# Side-chain replacements in a nanobody directed at a Roadblock/LC7 protein

The target is a Roadblock/LC7 domain-containing protein from Jannaschia seohaensis.

Target sequence: MTHDALRNFRHKIAGCEIALLMDLSTGTVLAWDSDLKWPQEELDALCGLAARLLSAAPGNGPEMGMMRAMLATETGCQVFQRGTPQGDEVFGCILAPEAAIDDVFEAAAWVFDDLLPGDRAALA

Starting nanobody, numbered sequentially along the chain: EVQLQASGGGLVQAGGSLRLSCAASGRTDSIYIMAWFRQAPGKEREFVTAILRSGGVISYTDSVKGRFTISRDNAKNTVYLEMNSLKPEDTAVYYCATAIVLWDYSDNPYYDAQYWGQGTQVTVSS

Computed backbone of the complex, before any changes:
């Protein structure tokens, strides 16, 4: 069920090498989907990176967290998005260069609708 | 690795125009976000503008809005900054960078840099 939602995301978004769901409160990868094998250490590193980016307080501004993050690496674009503001459930993925990034944020929100019907009502 | 080279700076009178270029080399296929930053003498680097690989402009800092235009040519792996109506306050070293973008809960974007290019000096005389 969780794997089905992540696999459906990867079917919709061409060039998605991995999609995963994380719980930042425990530092745990809850589920992931990929055509490749991923060592646990690399999955944990993605979760750690998401936690660092989404807990950032840029500059000397307010200590509020972040809703989404995007960065490029040598292998692709890494994207992270919370399911709800200040929530600890986070969707993550790594995308090939040609991916349409605006579509990714919309599709990521839809993953949370598939996993947790009703929880989306709290996001507005 | 990604290497970035900014060029096109120079001395120009107030009200004049310049076009900066930032050429990327190396592993350019992973460059999704390119940004311009600038640093005036005695000040910290500040964000100017950023553009997505798709050509969508993410934002302009308020002091340049309406005067500066960012664009990119993916075939040449080059990002441009067209600077019009230049003011002495625009005097700075301009840097291009690949960026990390964060969004807060109100969708306000925040930028940090991953890889920096060498800067190009822009001097606007009064």
């Amino acid at each position: 069920m969780t794997h089905d939602a992540l696999r459906n995301f990867r079917h919709k978004i061409a060039g998605c090498e991995i999609a995963l769901l994380m719980d930042l409160s425990t530092g745990t990868v809850l589920a992931w989907d990929s055509d490749l094998k991923w060592p646990q250490e690399e999955l944990d590193a993605l979760c750690g990176l998401a936690a660092r980016l989404l807990s950032a307080a840029p500059g000397n501004g307010p200590e509020m967290g972040m809703m989404r993050a995007m960065l490029a690496t040598e292998t692709g674009c890494q994207v992270f998005q919370r399911g709800t503001p200040q929530g600890d459930e986070v969707f993550g993925c790594i995308l090939a260069p040609e991916a349409a990034i605006d579509d990714v944020f919309e599709a990521a929100a839809w993953v949370f609708d598939d996993l947790l019907p009703g929880d989306r009502a709290a996001l507005a | 690795e990604v290497q970035l080279q900014a060029s096109g700076g120079g001395l120009v009178q107030a009200g004049g125009s310049l076009r900066l270029s930032c050429a990327a080399s190396g592993r350019t296929d992973s460059i999704y976000i390119m940004a311009w930053f600038r640093q005036a003498p005695g000040k910290e680097r500040e964000f100017v503008t950023a553009i997505l690989r798709s050509g969508g402009v993410i934002s302009y800092t308020d002091s340049v809005k309406g005067r500066f235009t960012i664009s990119r040519d993916n075939a040449k792996n080059t990002v441009y900054l067209e600077m019009n109506s230049l003011k002495p306050e625009d005097t700075a070293v301009y840097y291009c960078a690949t960026a990390i973008v964060l969004w807060d809960y109100s969708d306000n974007p925040y930028y940090d840099a991953q890889y920096w290019g060498q800067g190009t000096q822009v001097t606007v005389s009064s």

All structures and binding outcomes described here are computed, not measured.

## 1. p.Val101Thr

Val101, in the binder's CDR3, forms a backbone-to-backbone hydrogen bond with Met70 on a target strand. It seems from the prediction that p.Val101Thr is highly unfavorable to binding. No reliable bound arrangement emerges. Threonine resembles valine in shape, so its polar hydroxyl may be the difficulty.

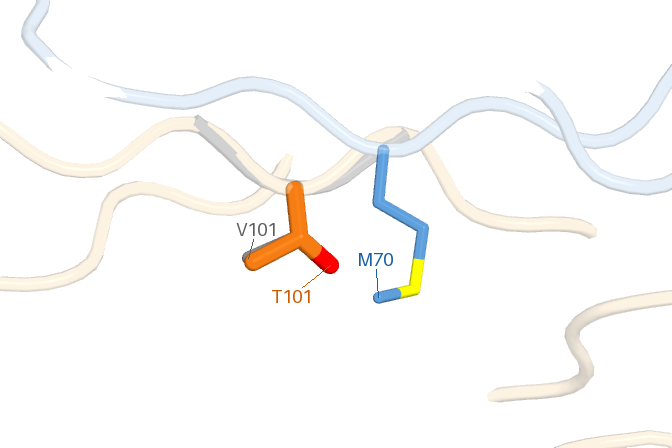
The p.Val101Thr site near target Met70, with the old side chain gray, the new one orange and target residues blue. Each close-up shows one of several predicted models, with close polar atoms joined by dashes; the text counts only contacts that most of the models share.

## 2. p.Ile31Thr

Ile31, in CDR1, has no persistent contact with the target. Computed scoring places p.Ile31Thr above the baseline, and this design becomes the new baseline. Thr31 also stays clear of the target, although binder Ile33 now reaches target Leu71. Any benefit is probably indirect.

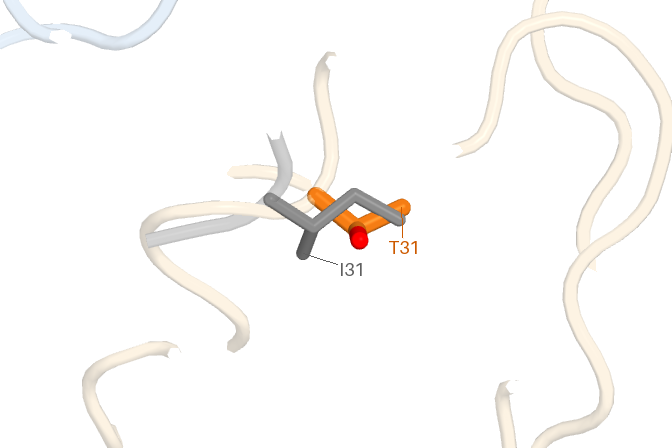
The p.Ile31Thr site, with no target residue close enough to be drawn.

## 3. p.Leu102Pro

CDR3 Leu102 rests against target Leu53, Met66 and Ala69. Where p.Leu102Pro is made, predicted affinity falls steeply. Proline retains only Met66, and binder Tyr105 separates from target Arg82. Proline's short reach and constrained backbone probably suit this hydrophobic patch poorly.

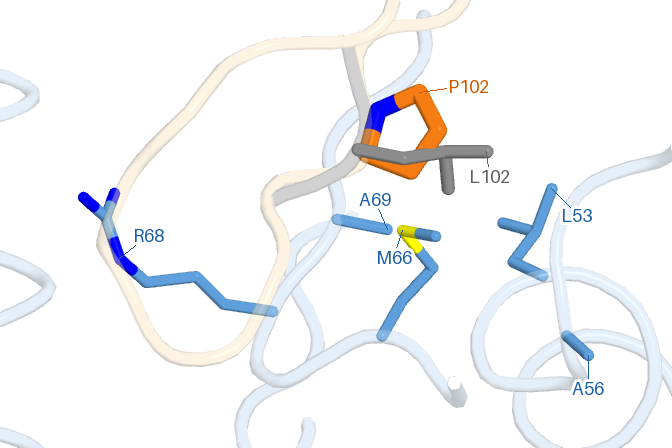
The p.Leu102Pro site with target Leu53, Ala56, Met66, Arg68 and Ala69.

## 4. p.Ser30Thr

In the baseline, CDR1 Ser30 only grazes target Ala72 and Thr73. After p.Ser30Thr, the binder is expected to show parity in affinity with the baseline, which is retained. Threonine brushes the same residues and Glu74, so its extra methyl apparently finds little to bury.

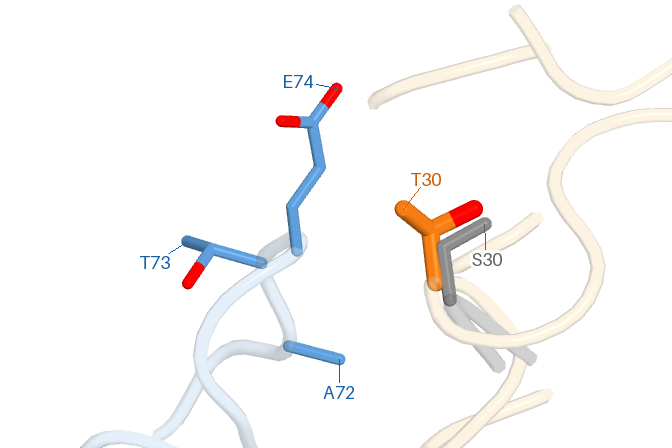
The p.Ser30Thr site with target Ala72, Thr73 and Glu74.

## 5. p.Tyr32Asp

CDR1 Tyr32 lies against target Ala72, Cys77 and Pro97. If p.Tyr32Asp is engineered into the binder, the target is predicted to find it an essentially unchanged partner, and tyrosine stays. Aspartate keeps only Ala72, suggesting that the ring contributes less than its contacts imply.

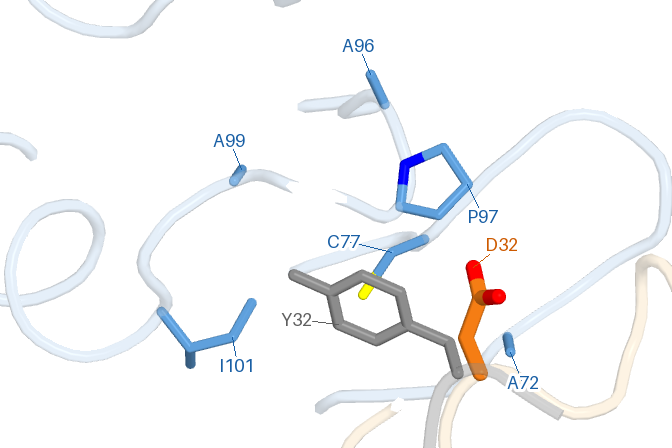
The p.Tyr32Asp site with target Ala72, Cys77, Ala96, Pro97, Ala99 and Ile101.

## 6. p.Tyr110Trp

CDR3 Tyr110 contacts the target's loop residues Pro58 and Met66. After p.Tyr110Trp, modelled affinity is about the same, and the replacement is not adopted. Tryptophan meets the same partners, so the larger ring seems to fit without adding anything useful.

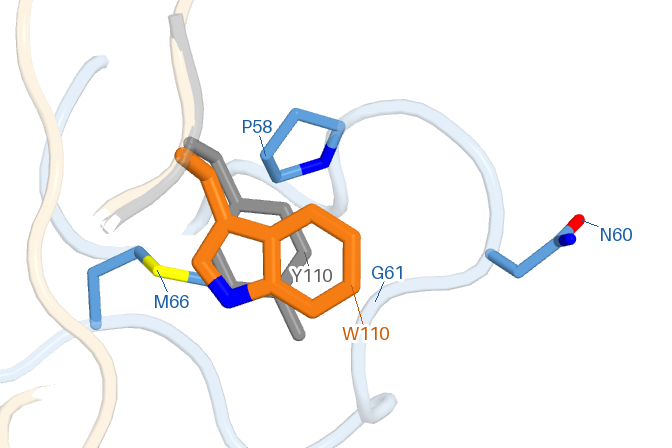
The p.Tyr110Trp site with target Pro58, Asn60, Gly61 and Met66.

## 7. p.Asp107Gly

CDR3 Asp107 forms a salt bridge with target Arg68. In the model, p.Asp107Gly seems inconsequential for binding, and the baseline stands. Glycine makes no lasting contact, and binder Ile33 loses target Leu71. The salt bridge may be worth little because water competes for both charges.

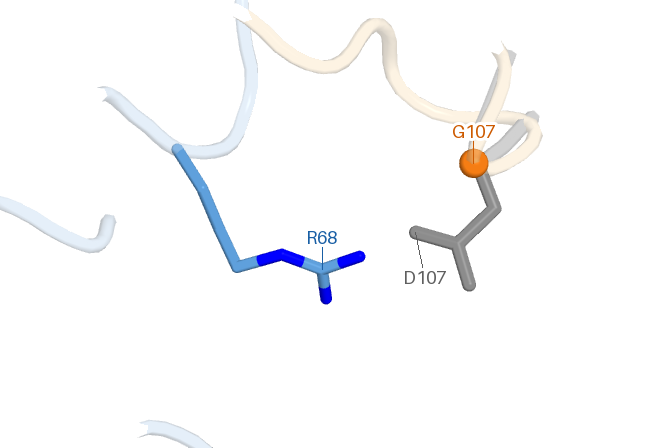
The p.Asp107Gly site with target Arg68.

## 8. p.Trp103Phe + p.Tyr105Asn

CDR3 Trp103 makes backbone hydrogen bonds with target Met67 and Arg68, and lies against Arg68, Ala69, Met70 and Phe105. Binder Tyr105 spans target Gly65 to Met67, Arg82, Pro85 and Gln86, hydrogen bonding to Arg82 and the backbones of Met64 and Gln86.

Computed scoring places the pair below the baseline. Phe103 keeps the backbone bonds but loses target Ala69 and Met70, while Asn105 touches only Pro85. Reduced coverage is a plausible cause, but this design cannot apportion it between the replacements.

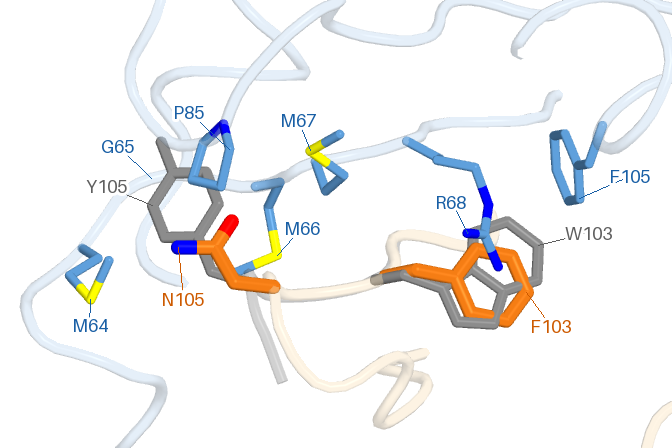
The p.Trp103Phe + p.Tyr105Asn sites with target Met64 to Arg68, Pro85 and Phe105.

## 9. p.Asp104Leu

CDR3 Asp104 touches target Met66 and sits near the like charge of Glu63. Where p.Asp104Leu is made, predicted affinity drops sharply. The model cannot place the binder with confidence. Removing a possible repulsion does not suffice, perhaps because aspartate helps shape the loop.

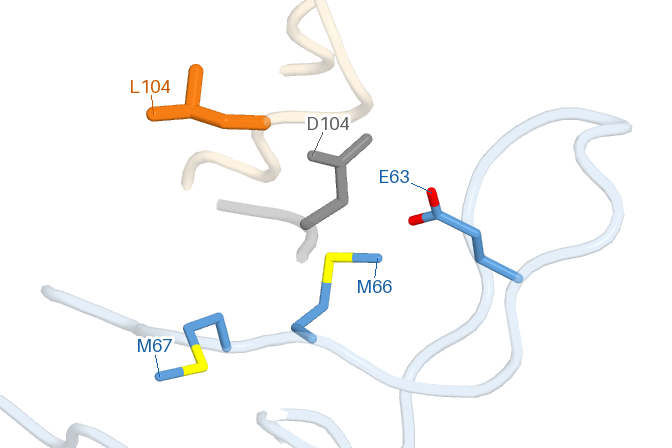
The p.Asp104Leu variant laid onto the baseline pose, with target Glu63, Met66 and Met67.

## 10. p.Trp103Val

Binder Trp103 covers the target strand from Arg68 to Met70 and reaches the helix residue Phe105. After p.Trp103Val, the binder is expected to show a large loss in affinity relative to the baseline. The backbone bonds survive, but valine lies against Arg68 alone. This suggests that the strand pairing needs a broad side chain to support it.

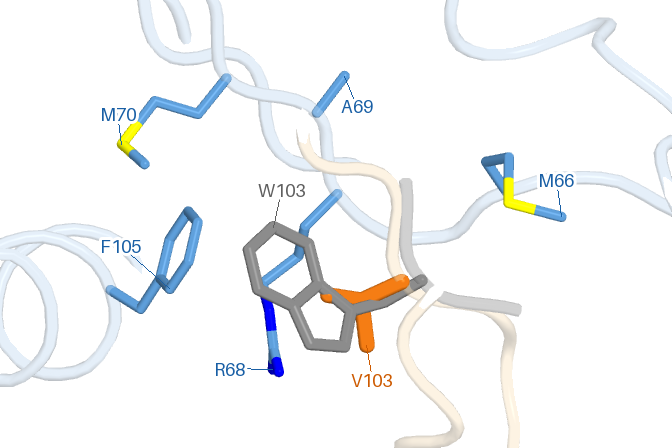
The p.Trp103Val site with target Met66, Arg68, Ala69, Met70 and Phe105.

## 11. p.Ile100Phe + p.Asp104Thr

In CDR3, Ile100 contacts target Leu71, and Asp104 contacts Met66 near Glu63. With both replacements, the target is predicted to find the binder a looser partner. The new residues keep Leu71 and Met66, and binder Tyr32 gains a hydrogen bond to the backbone of target Leu95. However, binder Ile33 loses Leu71, and Tyr105 loses Arg82. CDR3 may have shifted, though neither replacement is isolated as the cause.

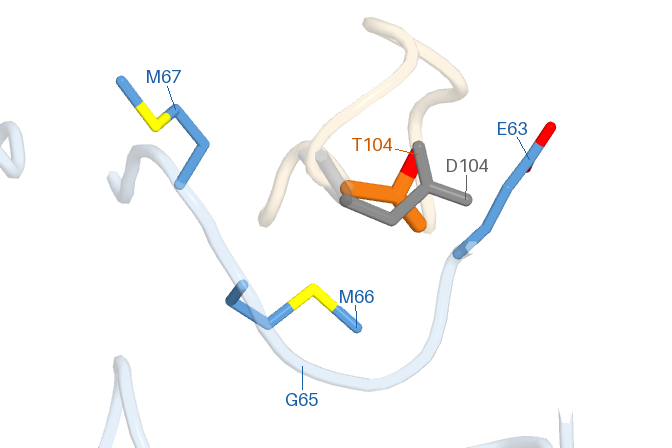
The p.Asp104Thr site with target Glu63, Gly65, Met66 and Met67.

## 12. p.Arg53Trp + p.Leu102Tyr

CDR2 Arg53 touches target Pro97, while CDR3 Leu102 meets target Leu53, Met66 and Ala69. After these replacements, modelled affinity is higher, and the design becomes the baseline. Trp53 lies against Pro97 and Glu98. Tyr102 keeps leucine's partners and adds Ala56 and Pro58. Both rings plausibly bury more target surface, but their separate contributions are unknown.

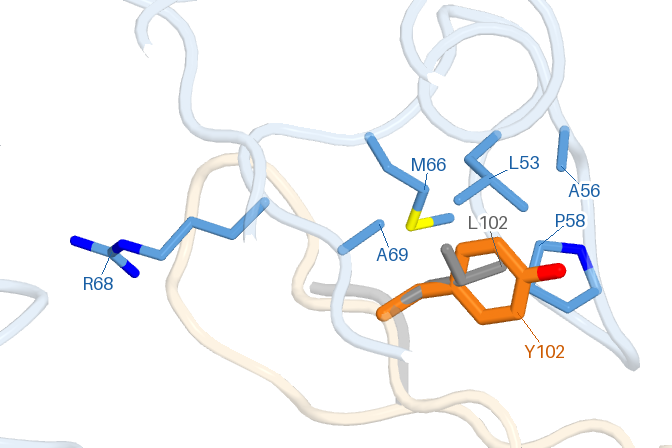
The p.Leu102Tyr site with target Leu53, Ala56, Pro58, Met66, Arg68 and Ala69.

## 13. p.Asp112Leu

CDR3 Asp112 skims target Pro58 and Gly59. The prediction suggests that p.Asp112Leu makes little difference to binding, and it is not kept. Leucine only grazes Pro58, binder Ile33 loses target Leu71, and binder Gln114 loses its hydrogen bond to the Ala72 backbone. These contacts appear peripheral.

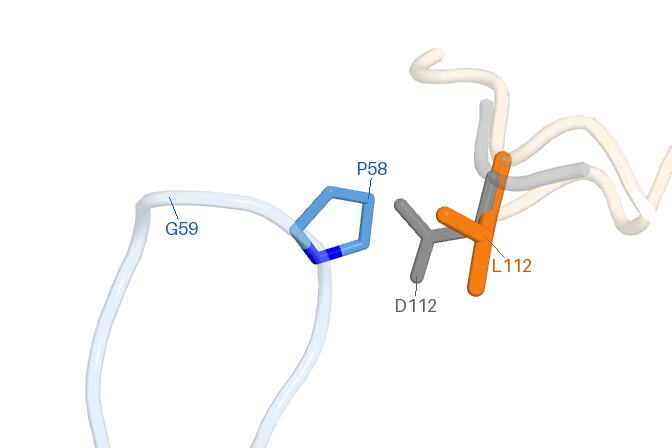
The p.Asp112Leu site with target Pro58 and Gly59.

## 14. p.Leu52Trp + p.Tyr102Val

CDR2 Leu52 contacts target Met70 and Ile101, while binder Tyr102 covers target Leu53, Ala56, Pro58, Met66 and Ala69. Computed scoring puts this design below the baseline. Trp52 loses Ile101, Val102 loses Leu53 and Ala56, and binder Tyr105 no longer hydrogen bonds to target Arg82. Either replacement could be responsible, although valine's short reach echoes that of proline in design 3.

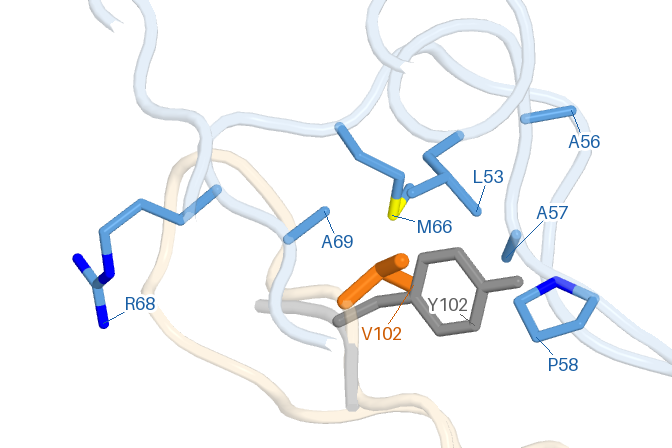
The p.Tyr102Val site with target Leu53, Ala56, Ala57, Pro58, Met66, Arg68 and Ala69.

## 15. p.Tyr105Asn + p.Asp107Glu

Binder Tyr105 makes extensive contacts with target Met64 to Met67, Arg82, Pro85 and Gln86, while Asp107 pairs with Arg68. Where both are replaced, predicted affinity is roughly preserved, and the baseline stays. Asn105 keeps only Pro85, Glu107 merely brushes Arg68, and binder Tyr32 loses target Ala72. The contacts do not explain this tolerance. It hints that p.Trp103Phe drove the loss in design 8, although the backgrounds differ.

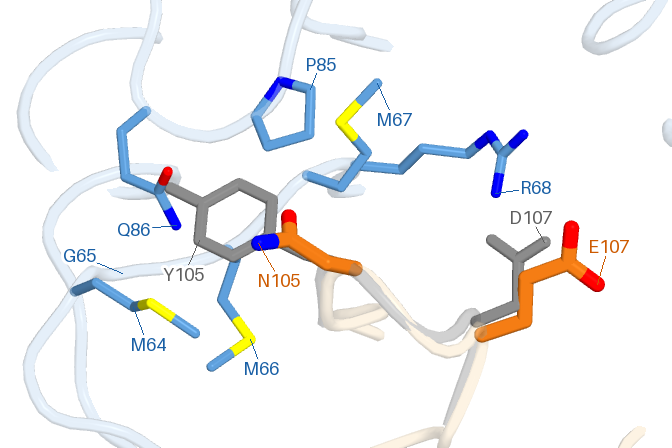
The p.Tyr105Asn + p.Asp107Glu sites with target Met64 to Arg68, Pro85 and Gln86.

## 16. p.Ser54Ile + p.Tyr110Phe

CDR2 Ser54 lightly touches target Pro97 and Glu98. Binder Tyr110 now lies along target Pro58, Asn60 to Pro62, and Met66. After both replacements, the binder is expected to show a loss in affinity. Ile54 settles against Pro97, but Phe110 keeps only Met66, and binder Ile33 loses target Leu71. A ring with a polar group, as in tyrosine or tryptophan, may suit this target loop better, though Ile54 could equally be the cause.

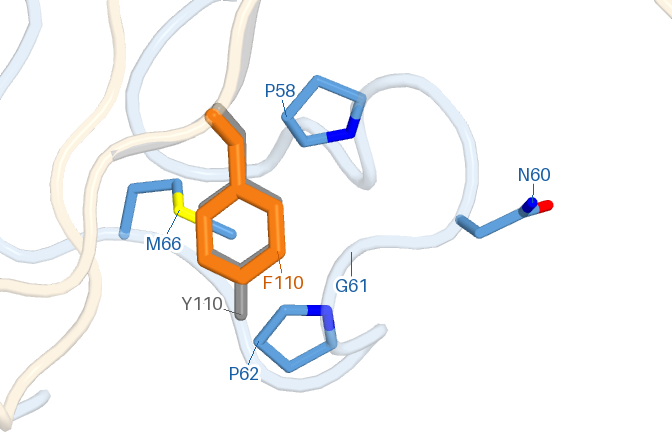
The p.Tyr110Phe site with target Pro58, Asn60, Gly61, Pro62 and Met66.

## The final design and the target's preferences

The best design overall is design 12, carrying p.Ile31Thr + p.Arg53Trp + p.Leu102Tyr. It is predicted to bind far better than the starting nanobody, with a confidently modelled interface.

Final sequence: EVQLQASGGGLVQAGGSLRLSCAASGRTDSTYIMAWFRQAPGKEREFVTAILWSGGVISYTDSVKGRFTISRDNAKNTVYLEMNSLKPEDTAVYYCATAIVYWDYSDNPYYDAQYWGQGTQVTVSS

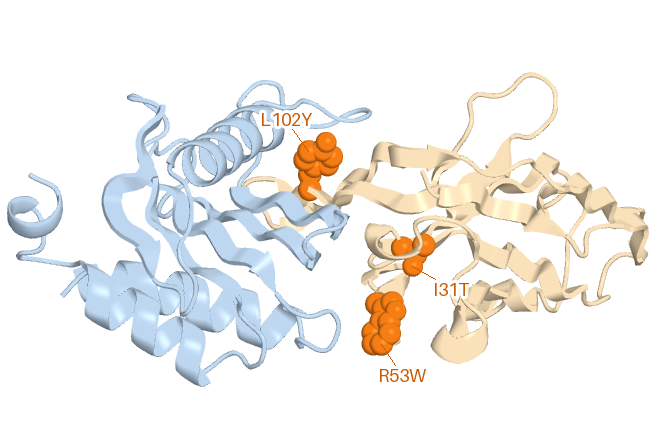
The final complex, with the target pale blue, the binder pale orange and side chains that differ from the start shown as orange spheres.

The predictions favor a CDR3 whose residues 101 to 104 carry the interface, with backbone pairing to the target strand from Met67 to Met70. They favor valine at binder position 101, a long hydrophobic or aromatic side chain at 102 reaching target Leu53, tryptophan at 103 covering target Met70 and Phe105, and aspartate at 104. Outside CDR3, they favor threonine at 31 and, together with Tyr102, tryptophan at 53 against target Pro97 and Glu98.

Binder positions 30, 32, 107, 110 and 112 each tolerate a single replacement, and 105 tolerates one in combination, so many visible contacts appear dispensable. The predictions most strongly disfavor threonine at 101, proline at 102, a small side chain at 103 and leucine at 104.